The target is a dUTP diphosphatase from Bacillales, an enzyme that hydrolyses dUTP. Its binding site here consisted mainly of strands and their adjoining loops, and the binder was a 65-residue miniprotein. All structures and binding effects described here were computed, and none were measured.

Target sequence: MKVKKLHPDAVIPQYAKPGDSGFDLVAVEDVYMPAGETCKIPIGLAFEIPEGYEMQIRPRSGMTSKTKIRVQLGTIDSGYRGEVSVIADNIAKMASYYVHKGERIAQGVIAPVVKVEFEEVEELSTTERGSGGFGHTGY

Starting binder sequence: GYQTHPDILKARGATLDEVFALSRRFRRRVPDDAPDPGEVPVEEILSRMDADDLAFYRALVRRVQ

Here is the predicted structure of the unmutated complex.
């Protein structure tokens, strides 16, 4: 996938381990995150996402388990050519978080996108699971 | 734990650049296997610092007193 550095300090993404579905997103600059605030963490990269795919911004389990930083799930459309940033909350009550330049703060996941056409109906078909729906007799 | 210490020094007059530099020095000394990394005491972090990091920390604390 084509990637462009928008900043000389930007880090080209890597899959950390074989079989990883996500590639690391790396902070391009220091970001001060006060307790209780939502902050934008720039990555300094733009991506040429293939048509029919999206990039999902997802939390890293290690960061989520070891910090009070909560990465918001993001969706980046295949037509987007701008800078990617990570939106995250600091849910700590007291402590700020100091995001360091070069810190792996999130992951990107490339996933196929299925688009549908919507048809409005008054009734849906029945299934075994249905939301209490049922056919005729037998209930 | 140690995570509030940069905030305390910032409130005393440490610059943002100084607190980021301190944060880098502290985080390098958090044990990889700490069950609660954010709750590691600052005294334990300091005990793990080399001479250069300790000199930086002590100079910063002295300056903002």
């Amino acid at each position: 996938m084509k990637v462009k550095k928008l900043h000389p300090d930007a880090v080209i993404p890597q899959y950390a381990k074989p079989g990883d579905s996500g590639f690391d997103l790396v902070a391009v600059e220091d970001v001060y995150m006060p307790a209780g605030e939502t902050c934008k963490i720039p990555i300094g990269l733009a991506f040429e996402i293939p048509e029919g795919y999206e990039m999902q911004i997802r939390p890293r389990s290690g960061m989520t388990s070891k910090t009070k930083i909560r990465v918001q799930l993001g969706t980046i459309d295949s037509g987007y050519r701008g800078e990617v940033s990570v939106i995250a909350d600091n849910i700590a009550k007291m402590a700020s978080y100091y995001v360091h330049k070069g810190e792996r703060i999130a992951q990107g996941v490339i996933a196929p996108v299925v688009k549908v056409e919507f048809e409005e109906v008054e009734e849906l078909s029945t299934t075994e699971r249905g939301s209490g729906g049922f056919g005729h007799t037998g209930y | 734990g140690y995570q509030t210490h940069p905030d305390i020094l910032k409130a005393r007059g440490a610059t943002l650049d100084e607190v980021f530099a301190l944060s880098r020095r502290f985080r390098r000394r958090v044990p990889d296997d700490a069950p609660d990394p954010g709750e590691v005491p600052v005294e334990e972090i300091l005990s793990r610092m080399d001479a250069d990091d300790l000199a930086f920390y002590r100079a910063l604390v002295r300056r903002v007193q």

The site centred on target Y98, with target D30, V31 and Y32 on one neighbouring stretch and M94 to E103 along the other. The binder's first helix lay against target A95, S96 and Y98, its second helix ran from target Y32 to E103, and a loop reached target K66. Every change was made in the binder, and each variant was compared with the reference, the best design up to that point.

The first variant was R27T, in the second helix. The arginine had formed a salt bridge with target E103, hydrogen-bonded to Y97 and the Y98 backbone, and rested against Y97 and H100. Predicted binding was much weaker, and the model could not place the binder with confidence. Threonine probably lacked the reach and charge to replace these interactions.

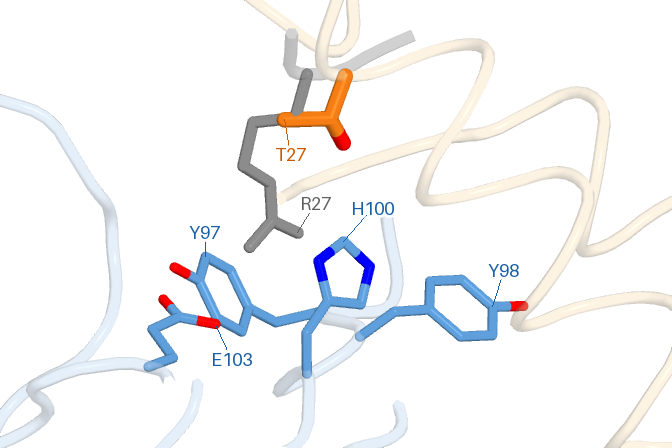
R27T beside target Y97, Y98, H100 and E103, with the old side chain gray, the new one orange and the target's residues blue. The close-ups each come from a single predicted structure, whose polar contacts are dashed; the description keeps to bonds found in a majority of the models.

T15S+D50S changed two loop residues, neither in steady contact with the target. Predicted binding was greatly reduced. The serines also stayed clear of the target, and binder R27 no longer lay against target Y97, but the contacts did not explain so large a loss.

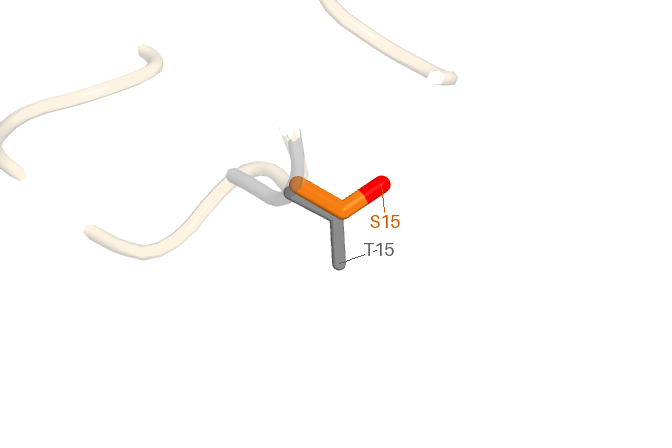
T15S, with no target residue near enough to be drawn.

F20A+R27F replaced the same arginine along with a second-helix phenylalanine that sat against target D30, V31, Y32 and Y98. By the model, this variant was far less likely to bind, and it had no reliable bound position. The loss of the ring, the charge or both could have been responsible.

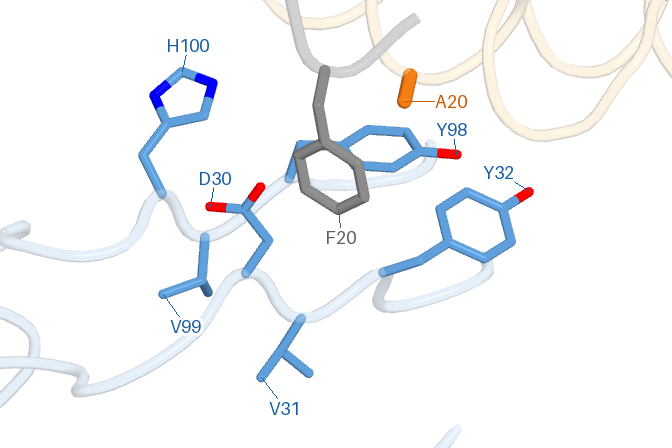
F20A with target D30, V31, Y32, Y98 and H100.

F20V changed that phenylalanine alone. The variant was expected to be a weaker binder. Valine touched target D30, Y98 and H100 but not V31 or Y32. Binder K10 shifted from target Y32 to Y98, and binder S23 lost target H100, suggesting that the broad ring had helped to seat the surrounding residues.

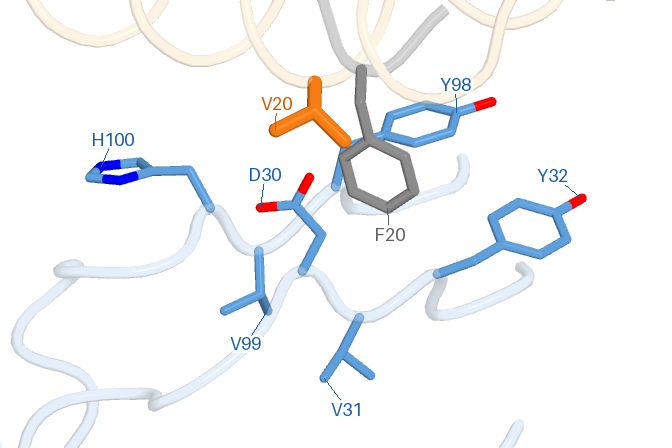
F20V with target D30, V31, Y32, Y98 and H100.

F20R put a positive charge in place of the ring, near target D30. Predicted binding fell sharply, and no dependable complex emerged. A flexible, charged side chain was presumably a poor match for the surface between target Y32 and Y98, despite the nearby acid.

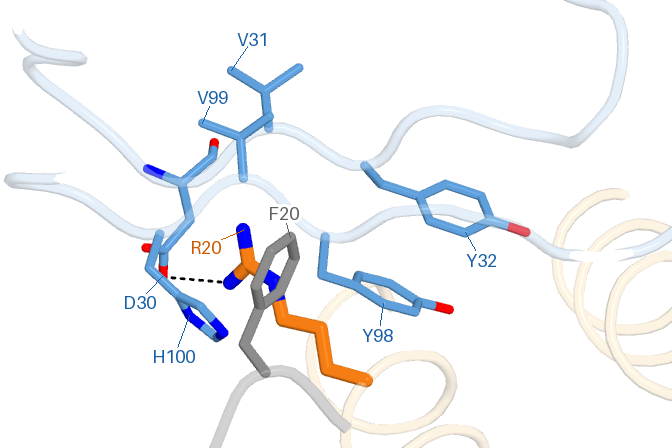
F20R with target D30, V31, Y32, Y98 and H100.

P6D+V19K altered one residue in each helix, both of which had touched target Y98. The result was expected to be a much weaker binder, and its placement was uncertain. Charges may have been costly to bury against the tyrosine, although the two changes were not separated.

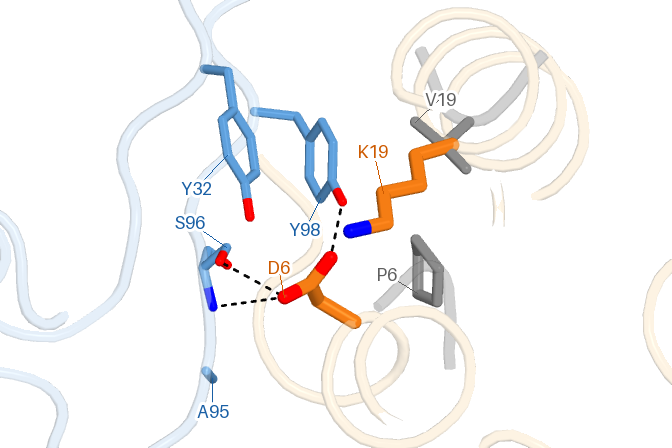
P6D+V19K with target Y32, A95, S96 and Y98.

R27A cut back the arginine that linked target Y97, Y98, H100 and E103. Predicted binding was much reduced. Alanine only grazed target H100, and binder S23 lost its packing against that histidine. As with threonine, a short neutral side chain apparently could not supply the polar links.

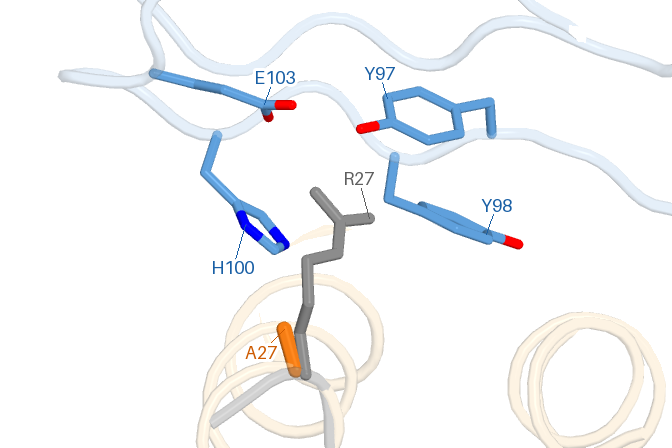
R27A with target Y97, Y98, H100 and E103.

P6L replaced the first-helix proline next to target Y98. Predicted binding improved, and the variant became the reference. Leucine kept the Y98 contact, binder F20 reached target H100, and the backbone of binder D32 hydrogen-bonded to target K66. Binder T4 eased away from target A95, S23 from target Y98, and R27 lost its hydrogen bond to target Y97. Leucine may have covered the tyrosine better or steadied the helix.

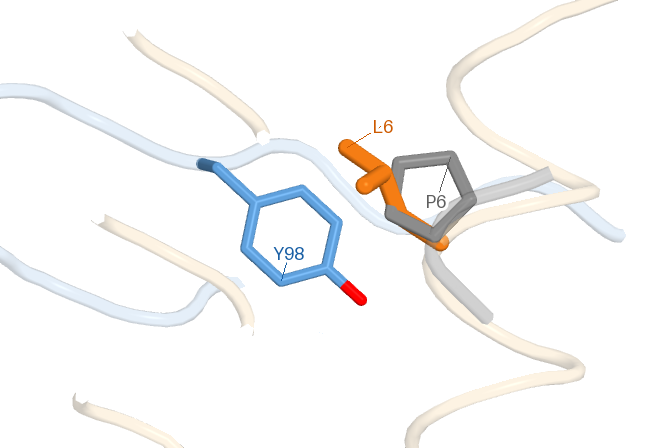
P6L with target Y98.

T4M+D36Y changed a first-helix threonine that now only brushed target A95 and a loop aspartate that brushed target K66. The model rated this variant more likely to bind, and both changes were carried forward. Methionine settled against target M94 and A95 and tyrosine against K66, while the hydrogen bond from binder D32 disappeared. Added packing was the likely benefit, but neither change could be credited alone.

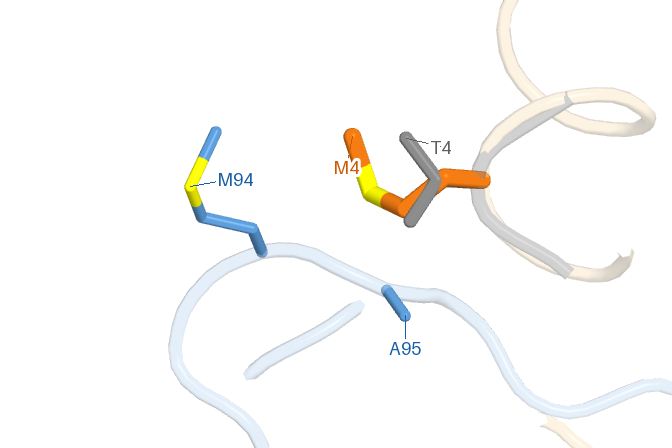
T4M with target M94 and A95.

T15S was then made by itself, at a loop position still without a steady target contact. Predicted binding was essentially unchanged, and the reference was kept. Serine made no lasting contact either. This pointed to D50S, or the combination, as the cause of the earlier loss, although the reference had since changed.

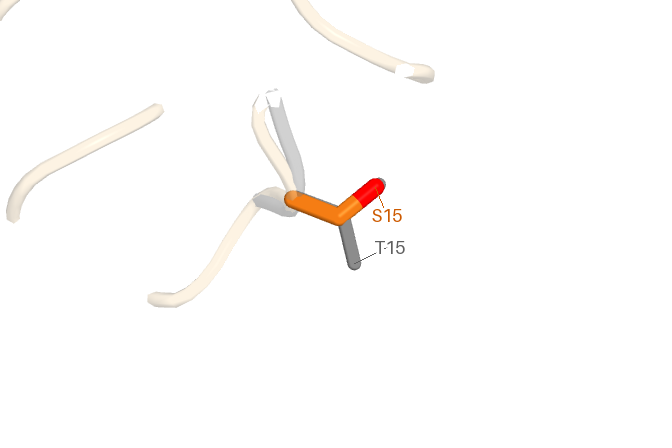
T15S, with no target residue within drawing range.

Q3L replaced a first-helix glutamine that only skimmed target A95 through Y98. Predicted binding was stronger, and this variant became the reference. Leucine lay against target Y98, probably extending the nonpolar cover that binder L6, V19 and F20 gave the ring.

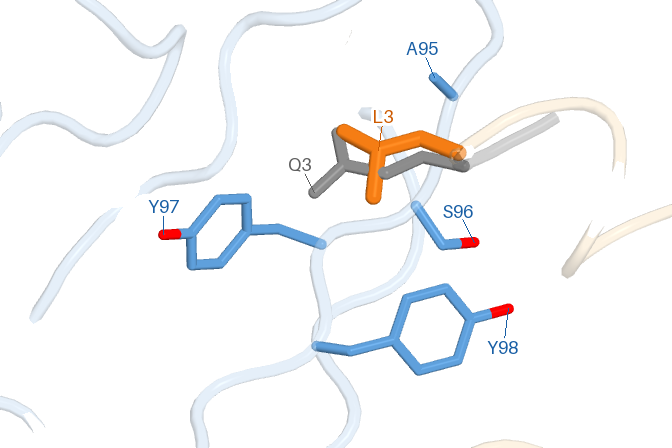
Q3L with target A95, S96, Y97 and Y98.

L16Y+A34Q changed a second-helix leucine resting on target Y32 and a loop alanine at the fringe of target K66. This variant was expected to be a weaker binder. The new residues kept the same partners, and binder D32 regained its backbone hydrogen bond to target K66, so the contacts offered no clear reason.

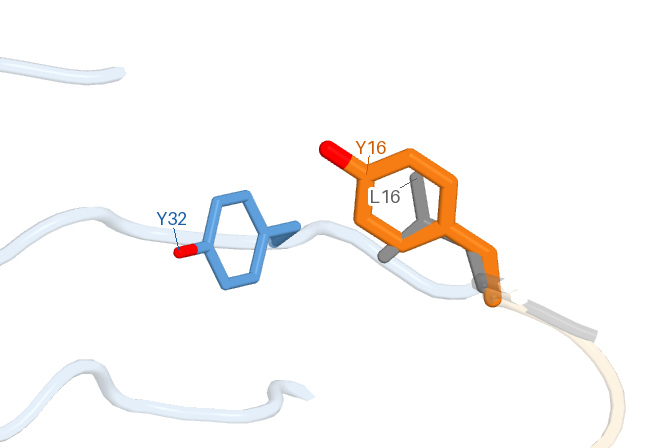
L16Y with target Y32.

L3F+F20H replaced the leucine on target Y98 and the phenylalanine spanning target D30, V31, Y32, Y98 and H100. Predicted binding was far weaker. F3 touched target Y97 and Y98, while H20 hydrogen-bonded to the target backbone at V31 and V99 but lost H100. Binder R27 lost its bond to the target Y98 backbone. The new hydrogen bonds may not have repaid the burial of a polar ring, though L3F could also have contributed.

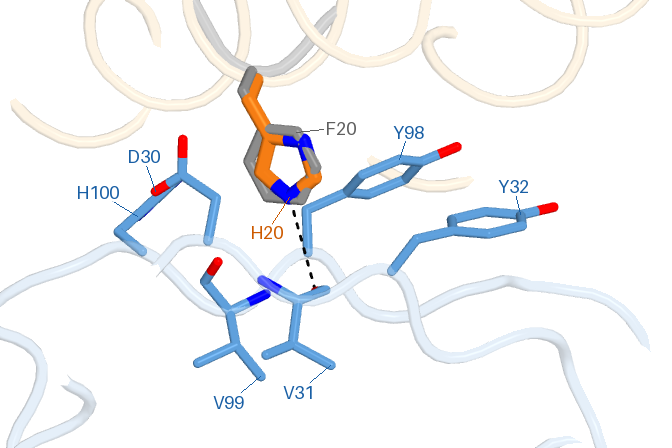
F20H with target D30, V31, Y32, Y98, V99 and H100.

F20L exchanged the same widely connected ring for an aliphatic side chain. By the model, the variant was much less likely to bind. Leucine retained only target D30 and Y98, while binder S23 moved against target Y98. Hydrophobicity alone was evidently insufficient, although the contacts did not show why the penalty exceeded that of valine.

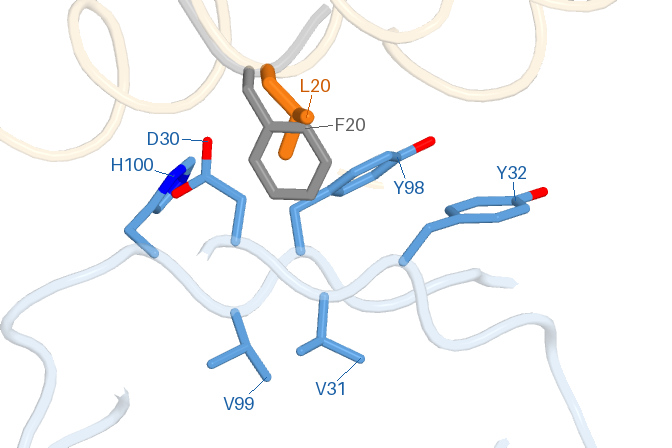
F20L with target D30, V31, Y32, Y98 and H100.

L16M+R24L changed the leucine on target Y32 and a second-helix arginine that formed a salt bridge with target D30 and leaned on H100. Predicted binding was reduced. M16 kept target Y32 and L24 kept H100, but the salt bridge was gone, as were the contact of binder F20 with target H100 and the bond from binder R27 to the target Y98 backbone. The missing charge pair was a plausible cause, though not an isolated one.

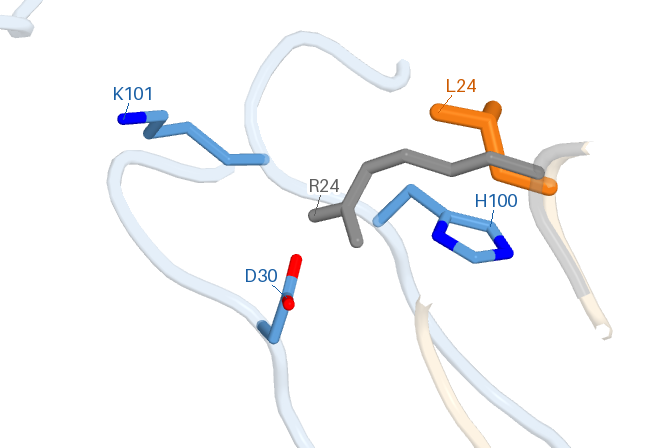
R24L with target D30, H100 and K101.

D7E lengthened a first-helix aspartate that hydrogen-bonded to target Y98 and to both the side chain and backbone of S96. Predicted binding was weaker. Glutamate kept the bonds to S96 but lost its packing there and the bond to Y98. The shorter acid apparently placed its carboxylate where it could engage both residues.

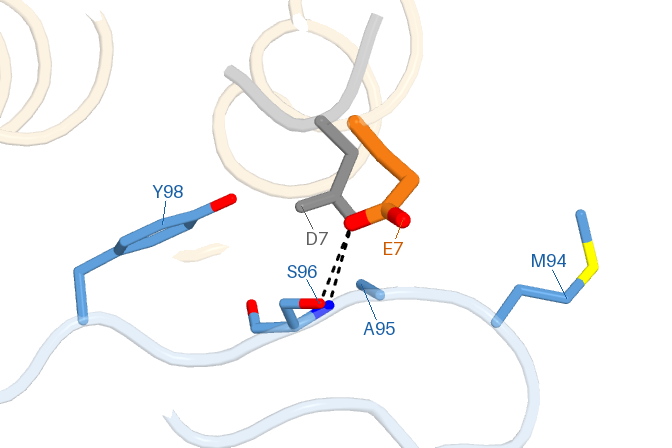
D7E with target M94, A95, S96 and Y98.

V19D put an acid in place of the second-helix valine touching target Y98. The variant was expected to be a weaker binder. D19 touched and hydrogen-bonded to the tyrosine, while binder D7 lost its own bond to it. One hydrogen bond thus seemed to have displaced another, at the cost of a charge in a nonpolar position.

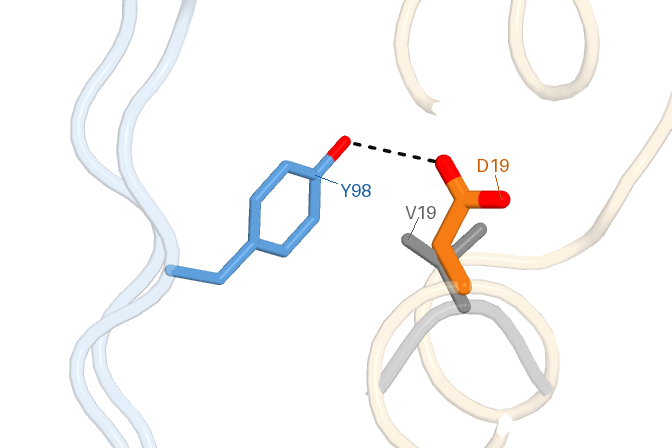
V19D with target Y98.

L3S+F20M replaced the leucine on target Y98 and the phenylalanine that reached from target Y32 to H100. The model found this variant less likely to bind. Serine made only glancing contact with target A95, S96 and Y98, and methionine kept the ring's partners except H100. Thinner packing at either position could have accounted for the loss.

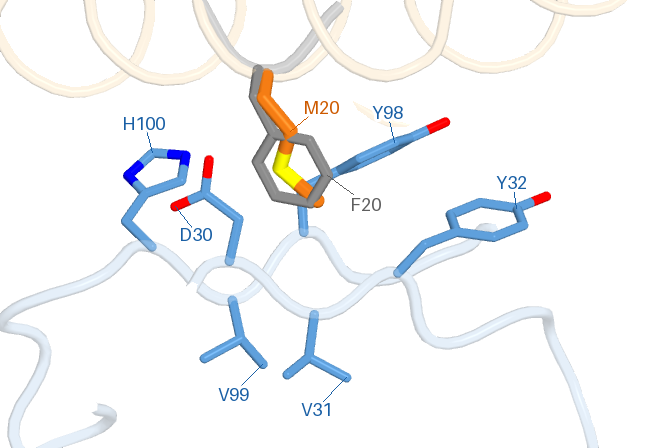
F20M with target D30, V31, Y32, Y98 and H100.

The best design overall was the Q3L variant, carrying Q3L+T4M+P6L+D36Y relative to the start. Its predicted binding was much stronger than that of the starting design, and its interface was modelled with confidence, although binder Y36 was not among its steady contacts.

Final binder sequence: GYLMHLDILKARGATLDEVFALSRRFRRRVPDDAPYPGEVPVEEILSRMDADDLAFYRALVRRVQ

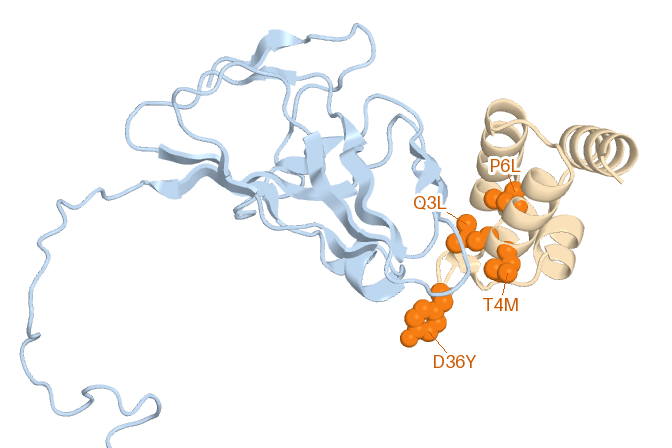
The final complex, with the target pale blue, the binder pale orange and the side chains that differ from the start as orange spheres.

For this target, the predictions favored nonpolar side chains around target Y98, supplied by binder L3, L6 and V19, and phenylalanine at binder position 20, spanning target D30, V31, Y32, Y98 and H100. Polar anchors flanked this patch: binder D7 for target S96 and Y98, R27 for target E103 and the Y98 backbone, and probably R24 for target D30. Methionine at binder position 4, against target M94 and A95, and leucine at 16, against target Y32, were also preferred, though tested only in paired changes. The predictions disfavored every tested replacement of F20 or R27, a longer acid at position 7, and new charges in the nonpolar cover of target Y98.